The target was a minor tail protein, or possibly one domain of it: MTAPTPTPDSQWAVQWEAFAPEDSSVMPERPVLPEAPRSGTDEDTPENWAAYQEAYGIYVEAMASYESLLAVLLADDANWRTITNGFPDEALARQMVGIIRSANAGNPQTRDFRLVWSAPIVWHIADE

The starting binder was a 64-residue minibinder: MEYYKEFKDILGEADDDILDQYEEFEEFLEKSPDGDDEDNEIIFRQFENSLRDMIEKYERENRR

In silico complex, binder last:
């Protein structure tokens, strides 16, 4: 028995896994990146750079804690959801899987981008 | 979507590699047909997270 192959009636989609915990309250809050003084402007003072450096140090420590908590959540397969995004034809779906895979390169909250196809849904009248 | 607009404004001053990633994601969104509301929310959240990561990477690499 051979693997099924697409037909002219096949529907095409891009499919992937997205990190989406069912209970969003478990998500840690992402620390806010402090704004650096703009060089060559009124903001570019030793005092403002000192304040920025202090805020940045706090941000770095907060980010380390955030990343540790997020890593625990990312490791739990229960927090992943399959996304299927359909396209009008095979050529467009094939183009778009490459696009979205590239756009999310290095994004740890996405994985397993793939091109998929299915037969269309056909409704049959049932016996009553 | 307000973060999306704000990120685009910032990108007018950003590195070409970051702009290329943003444009690829924008092309996917533009060509993607309307889907399930729940799936759309996840897709937009993914995009927001990716934009935020790109902004923070840019700031870290250009930190004095």
């Amino acid at each position: 028995m051979t693997a099924p192959t697409p037909t002219p009636d096949s529907q095409w989609a891009v499919q992937w896994e997205a990190f989406a915990p069912e209970d969003s309250s478990v998500m840690p809050e992402r620390p806010v990146l402090p704004e650096a003084p703009r060089s060559g402007t009124d903001e570019d003072t030793p005092e403002n750079w000192a304040a920025y450096q202090e805020a940045y140090g706090i941000y770095v420590e907060a980010m380390a804690s955030y990343e540790s908590l997020l890593a625990v959540l990312l490791a739990d397969d229960a927090n992943w959801r399959t996304i299927t995004n359909g396209f009008p034809d095979e050529a467009l779906a094939r183009q778009m899987v490459g696009i979205i895979r590239s756009a999310n390169a290095g994004n740890p909250q996405t994985r397993d981008f793939r091109l998929v196809w299915s037969a269309p849904i056909v409704w049959h009248i049932a016996d009553e | 979507m307000e973060y999306y607009k704000e990120f685009k404004d910032i990108l007018g001053e950003a590195d070409d590699d970051i702009l290329d990633q943003y444009e690829e994601f924008e092309e996917f969104l533009e060509k993607s047909p309307d889907g399930d509301d729940e799936d759309n929310e996840i897709i937009f959240r993914q995009f927001e997270n990716s934009l935020r990561d790109m902004i923070e990477k840019y700031e870290r690499e250009n930190r004095r």

The target site spanned strands bearing W16, R81 and I83, a helix bearing M96, I100 and N104, and loops around R30, F87 and N107. All structures and outcomes below were predictions, with no affinity measurements behind them. Each design was compared with the best so far, called the working design, and replacements were always made in the binder.

The first design replaced E to L at position 24 in helix 2, I to A at position 42 in helix 3, and R to K at position 63 in the tail. It scored below the starting binder. Neither had a reliable placement on the target, so contacts could not explain the difference.

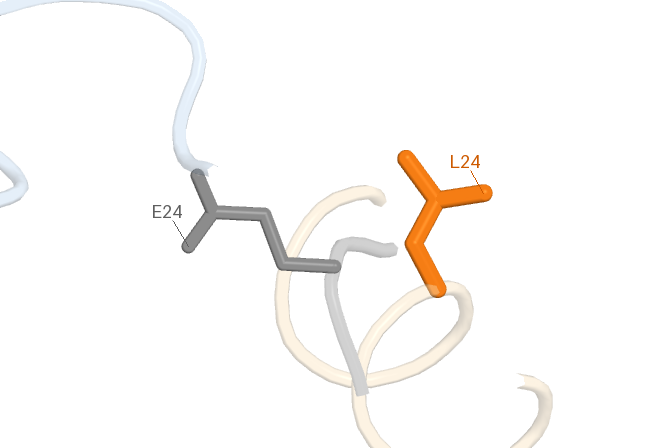
E to L at position 24, with the old binder laid onto the new pose and no target residue near enough to draw; close-ups show old side chains gray, new ones orange and target residues blue. In every panel, a dashed line is a polar contact in that particular model; some don't hold up in repeat predictions, and the text doesn't count them.

The second combined E to D at position 27 in helix 2 with S to A at position 50 in helix 3, and underperformed in silico. Shortening an acid and removing a hydroxyl left the placement uncertain.

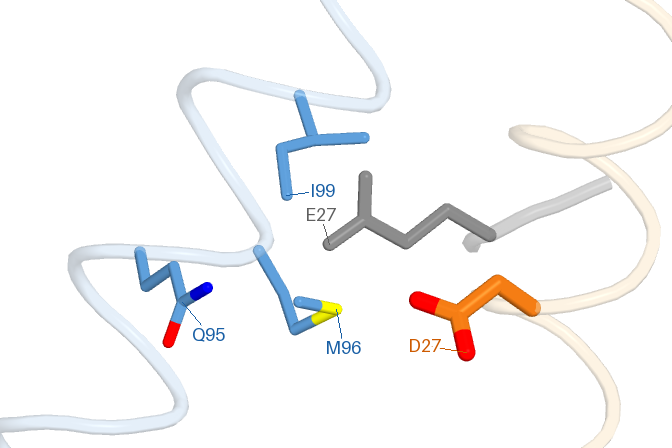
E to D at position 27, with target Q95, M96 and I99.

With F to I at position 25, S to T at position 32 in the loop after helix 2, and R to F at position 63, the binder was predicted to bind more weakly. Again, there was no dependable interface to interpret.

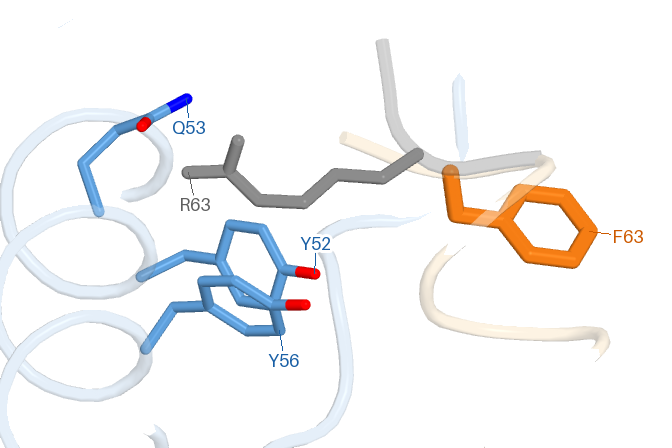
R to F at position 63, with target Y52, Q53 and Y56.

E to R at position 38 and D to E at position 53, both in helix 3, scored about level with the start. Reversing one charge and lengthening an acid did not settle the pose.

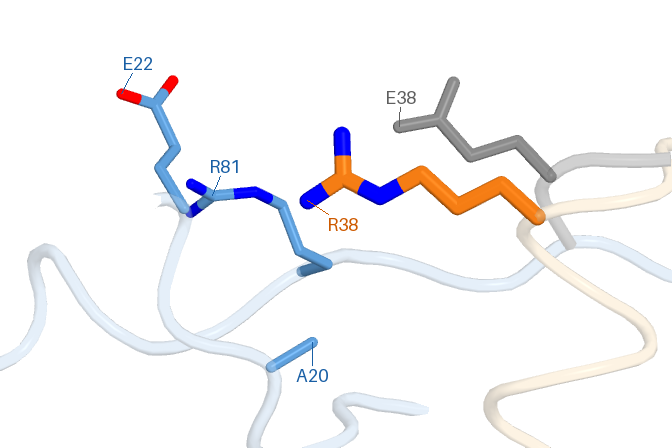
E to R at position 38, with target A20, E22 and R81.

The next design carried N to R at position 49, R to I at position 52 and R to K at position 64. It scored below the start. Moving a positive charge along helix 3 and altering the tail brought no credible docking arrangement.

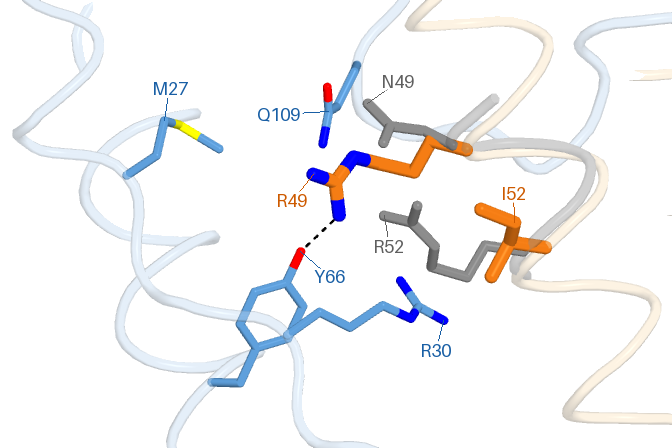
N to R at position 49 and R to I at position 52, with target M27, R30, Y66 and Q109.

D to E at position 39, I to V at position 42 and E to M at position 59, all in helix 3, also underperformed in silico. The pose remained unresolved, and the starting binder was kept.

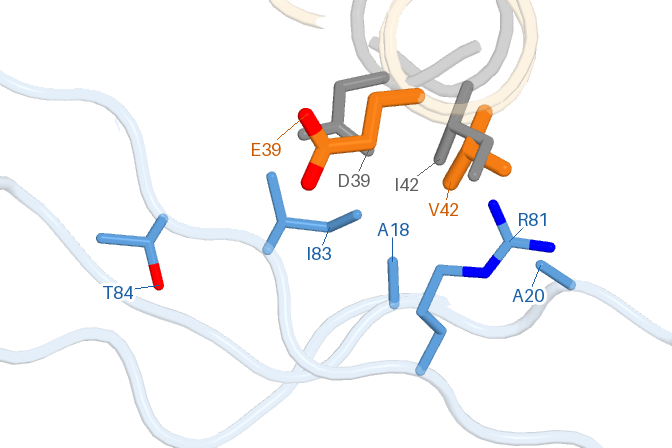
I to V at position 42 and D to E at position 39, with target A20, R81 and I83.

D to Y at loop position 34, together with D to I at position 53, scored far above the start and became the working design. A well-defined complex now appeared, with binder I53 against target N107 and binder Y34 making no consistent contact. Isoleucine may have suited that loop because it can be buried without the cost of stripping water from a charge, a cost glutamate would have retained. However, the two replacements were not tested separately.

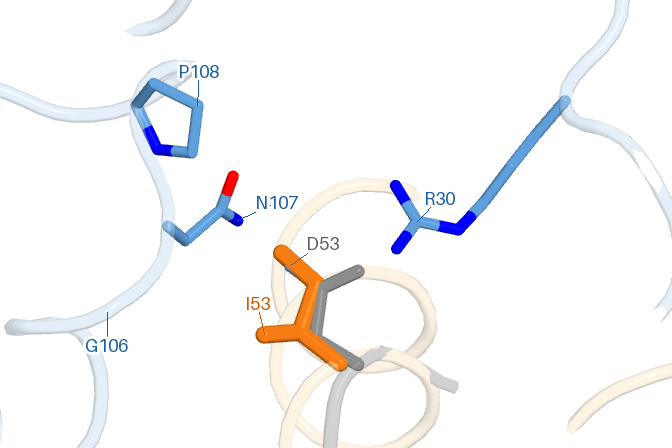
D to I at position 53, with target R30, G106, N107 and P108.

K to I at position 31, D to E at position 39 and R to V at position 64 scored below the new working design. At the end of helix 2, lysine had lain against target F87 and L92, whereas the shorter isoleucine reached only L92. Binder E39 still met target I83, and binder V64 found target Y52. Despite gains elsewhere, binder Q21 and F25 lost packing around target A103, suggesting a less snug helix 2.

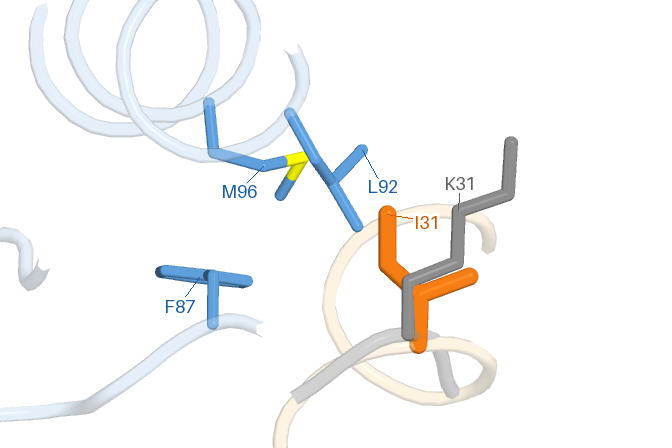
K to I at position 31, with target F87, L92 and M96.

A design with S to T at position 32 and S to A at position 50 was predicted to bind more weakly. Threonine kept the serine's hydrogen bond to the target G86 backbone but lost the one to N85. Alanine still touched target N107 but, lacking a hydroxyl, gave up hydrogen bonds to N104 and N107. Either polar loss could have contributed.

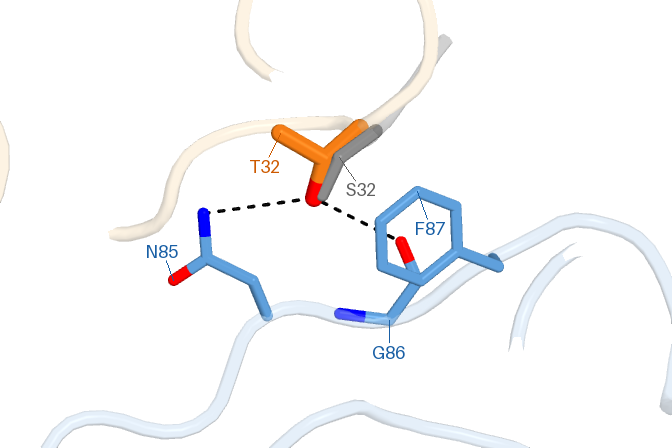
S to T at position 32, with target N85, G86 and F87.

D to M at position 39, I to T at position 42 and R to K at position 60 underperformed by a wide margin in silico. The old side chains had rested on target I83, A20 and Y56, respectively, and the new design had no trustworthy pose. Placing polar threonine against nonpolar A20 was one plausible cost.

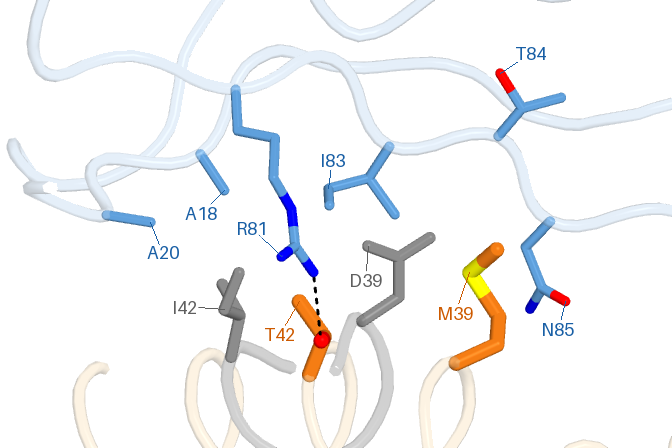
I to T at position 42 and D to M at position 39, with target A20, R81 and I83.

Q to Y at position 21 and F to W at position 47 scored below the working design. Tyrosine kept contact with target A103 and hydrogen-bonded to its backbone. Phenylalanine 47 had packed against target I100, but tryptophan found no stable partner, and binder F25 also lost I100. The larger ring may have fitted poorly where helices 2 and 3 met the target.

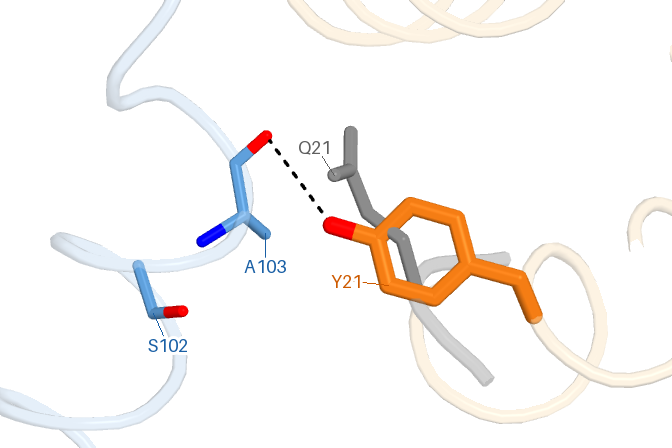
Q to Y at position 21, with target S102 and A103.

Y to N at position 4 and P to A at position 33 outperformed the working design in silico, and both were carried forward. Position 4 made no lasting target contact before or after. Proline had only grazed target G86, whereas alanine formed a backbone hydrogen bond with it and nestled against F87 and P88. Binder Y34 gained a backbone bond to G86 too. Removing the proline ring frees an amide hydrogen and relaxes the chain, which probably helped the loops pair, although a contribution from position 4 could not be excluded.

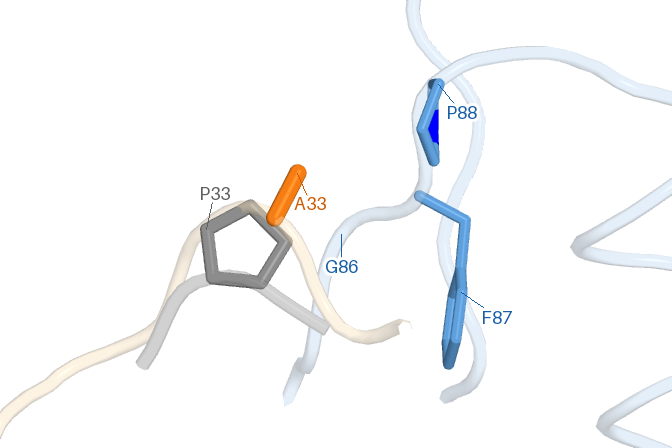
P to A at position 33, with target G86, F87 and P88.

K to S at position 5, F to L at position 28 and E to V at position 59 gave a design predicted to bind more weakly. Position 5, in helix 1, stayed clear of the target, and valine 59 preserved contact with target L33. The clearest loss was in helix 2: binder F28 had filled a largely hydrophobic pocket of target V14, W16, N85, F87, M96 and I100, while leucine retained only M96. It was probably too small to replace the ring.

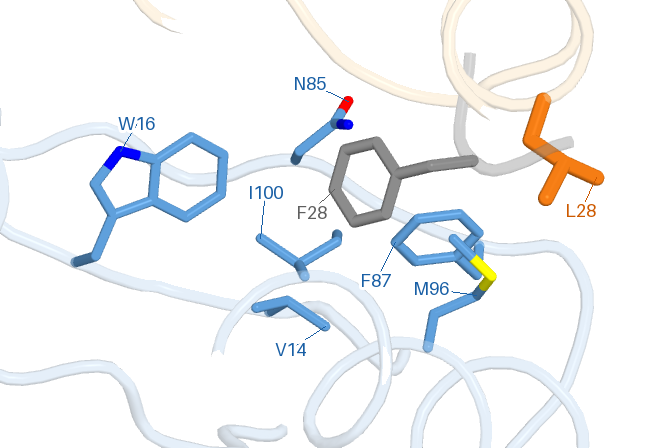
F to L at position 28, with target V14, W16, N85, F87, M96 and I100.

S to T at position 32, paired with I to T at position 43, scored below the working design. This time threonine 32 kept the hydrogen bond to target N85 but lost G86 and F87. In helix 3, isoleucine 43 had bridged target W16 and I83. The smaller, more polar threonine reached only W16, likely covering this hydrophobic surface less well.

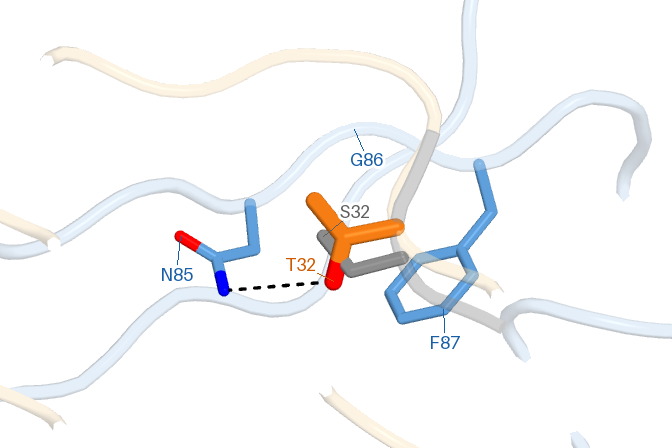
S to T at position 32, with target N85, G86 and F87.

D to I at position 39 and Q to Y at position 46 scored far below the working design, and the complex lost its defined pose. Binder D39 had touched target I83, while binder Q46 had hydrogen-bonded to target W16 and packed against W16 and T110. A rigid ring may not have fitted the space occupied by flexible glutamine, though either replacement could have been responsible.

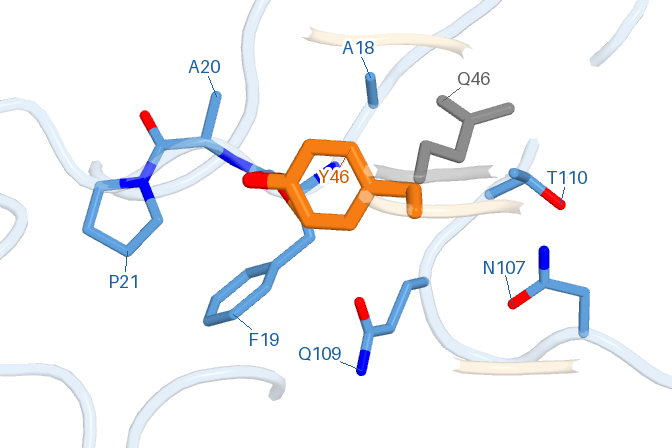
Q to Y at position 46, with target A18, N107, Q109 and T110.

D to V at position 39 and R to V at position 63 underperformed in silico. Valine 39 maintained contact with target I83. The tail exchanged a hydrogen bond to target Q53 and packing on Y56 for contacts with A36, W49 and Y52. The added nonpolar contact brought no net benefit, perhaps because polar groups had been sacrificed.

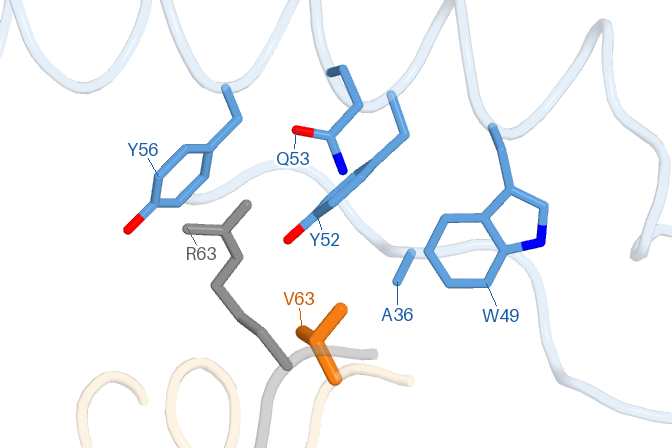
R to V at position 63, with target A36, W49, Y52, Q53 and Y56.

Q to M at position 46, N to L at position 49 and R to K at position 60 were together predicted to bind more tightly, and this became the working design. Methionine gave up the hydrogen bond to target W16 but kept the packing and extended it to A18 and Q109. Leucine traded a hydrogen bond to target N107 for packing against R30, N107 and Q109. Where arginine had only brushed the target, lysine lay against L33 and Y59 and hydrogen-bonded to the latter.

Broader packing along helix 3 apparently outweighed the lost bonds. No replacement could claim sole credit, and lysine 60 had also appeared in a much poorer design.

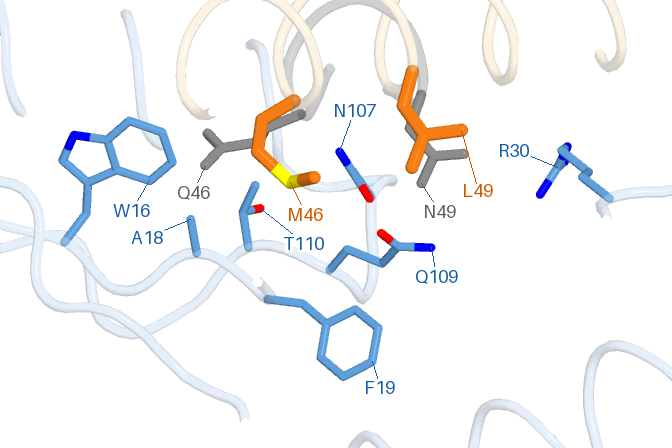
Q to M at position 46 and N to L at position 49, with target W16, A18, R30, N107, Q109 and T110.

S to T at position 32, F to T at position 47 and S to A at position 50 scored far below the working design. No reliable pose survived. Binder F47 had packed against target W16, I100 and N104, and the serines had hydrogen-bonded to G86, N104 and N107. Disturbing these supports together may have been more than the interface could tolerate.

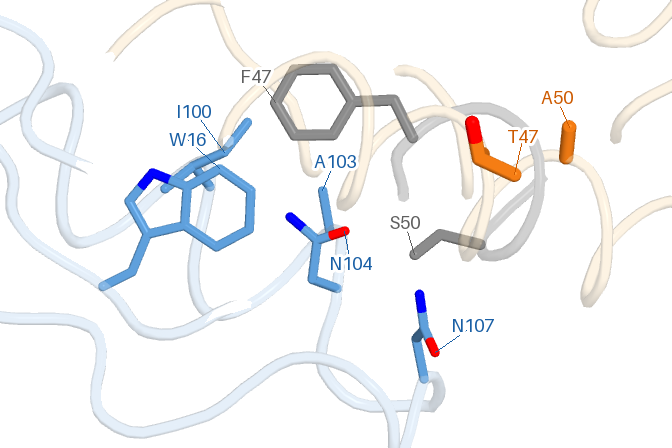
F to T at position 47 and S to A at position 50, with the variant laid onto the earlier design's pose beside target W16, I100, N104 and N107.

S to T at position 32 and F to T at position 47, now with R to F at position 63, underperformed in silico. Threonine 32 shifted from target G86 and F87 to N85, threonine 47 made no persistent contact, and position 63 remained peripheral. The setback was smaller than the preceding one, suggesting that binder S50 helped hold the pose, although the tail replacement clouded the comparison.

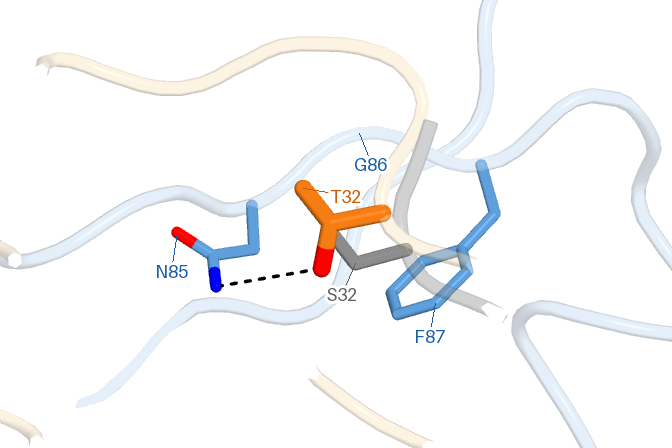
S to T at position 32, with target N85, G86 and F87.

The best design overall retained N4, A33, Y34, M46, L49, I53 and K60, and scored far above the start: MEYNKEFKDILGEADDDILDQYEEFEEFLEKSAYGDDEDNEIIFRMFELSLRIMIEKYEKENRR

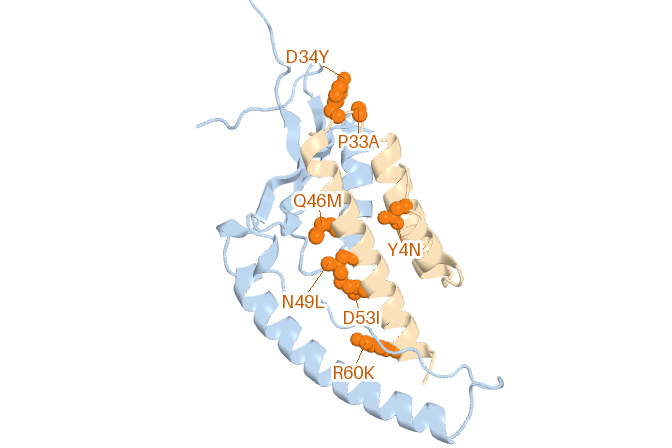
The final complex, with the target pale blue, the binder pale orange and side chains that differ from the start as orange spheres.

The predictions favored a binder that covered the target's hydrophobic surface around W16, F87, M96 and I100 with phenylalanines at positions 25, 28 and 47, flanked by isoleucines at 42 and 43. Along helix 3, they favored flexible methionine at 46 and aliphatic residues at 49 and 53 against the target's N107 loop. Polar support came from binder S50 bonding to target N104 and N107, and from binder S32 and a proline-free loop pairing with target G86. In the final model, binder D36, E38 and D39 formed salt bridges with target R81, binder E56 paired with target R30, and binder K60 met target Y59.

The predictions argued against shrinking the ring at 28, shrinking or enlarging it at 47, placing tyrosine at 46, removing the hydroxyl at 50, introducing threonine at 32, 42 or 43, or replacing the aspartate at 39. Because replacements were always tested in groups, these preferences for individual positions remained inferences.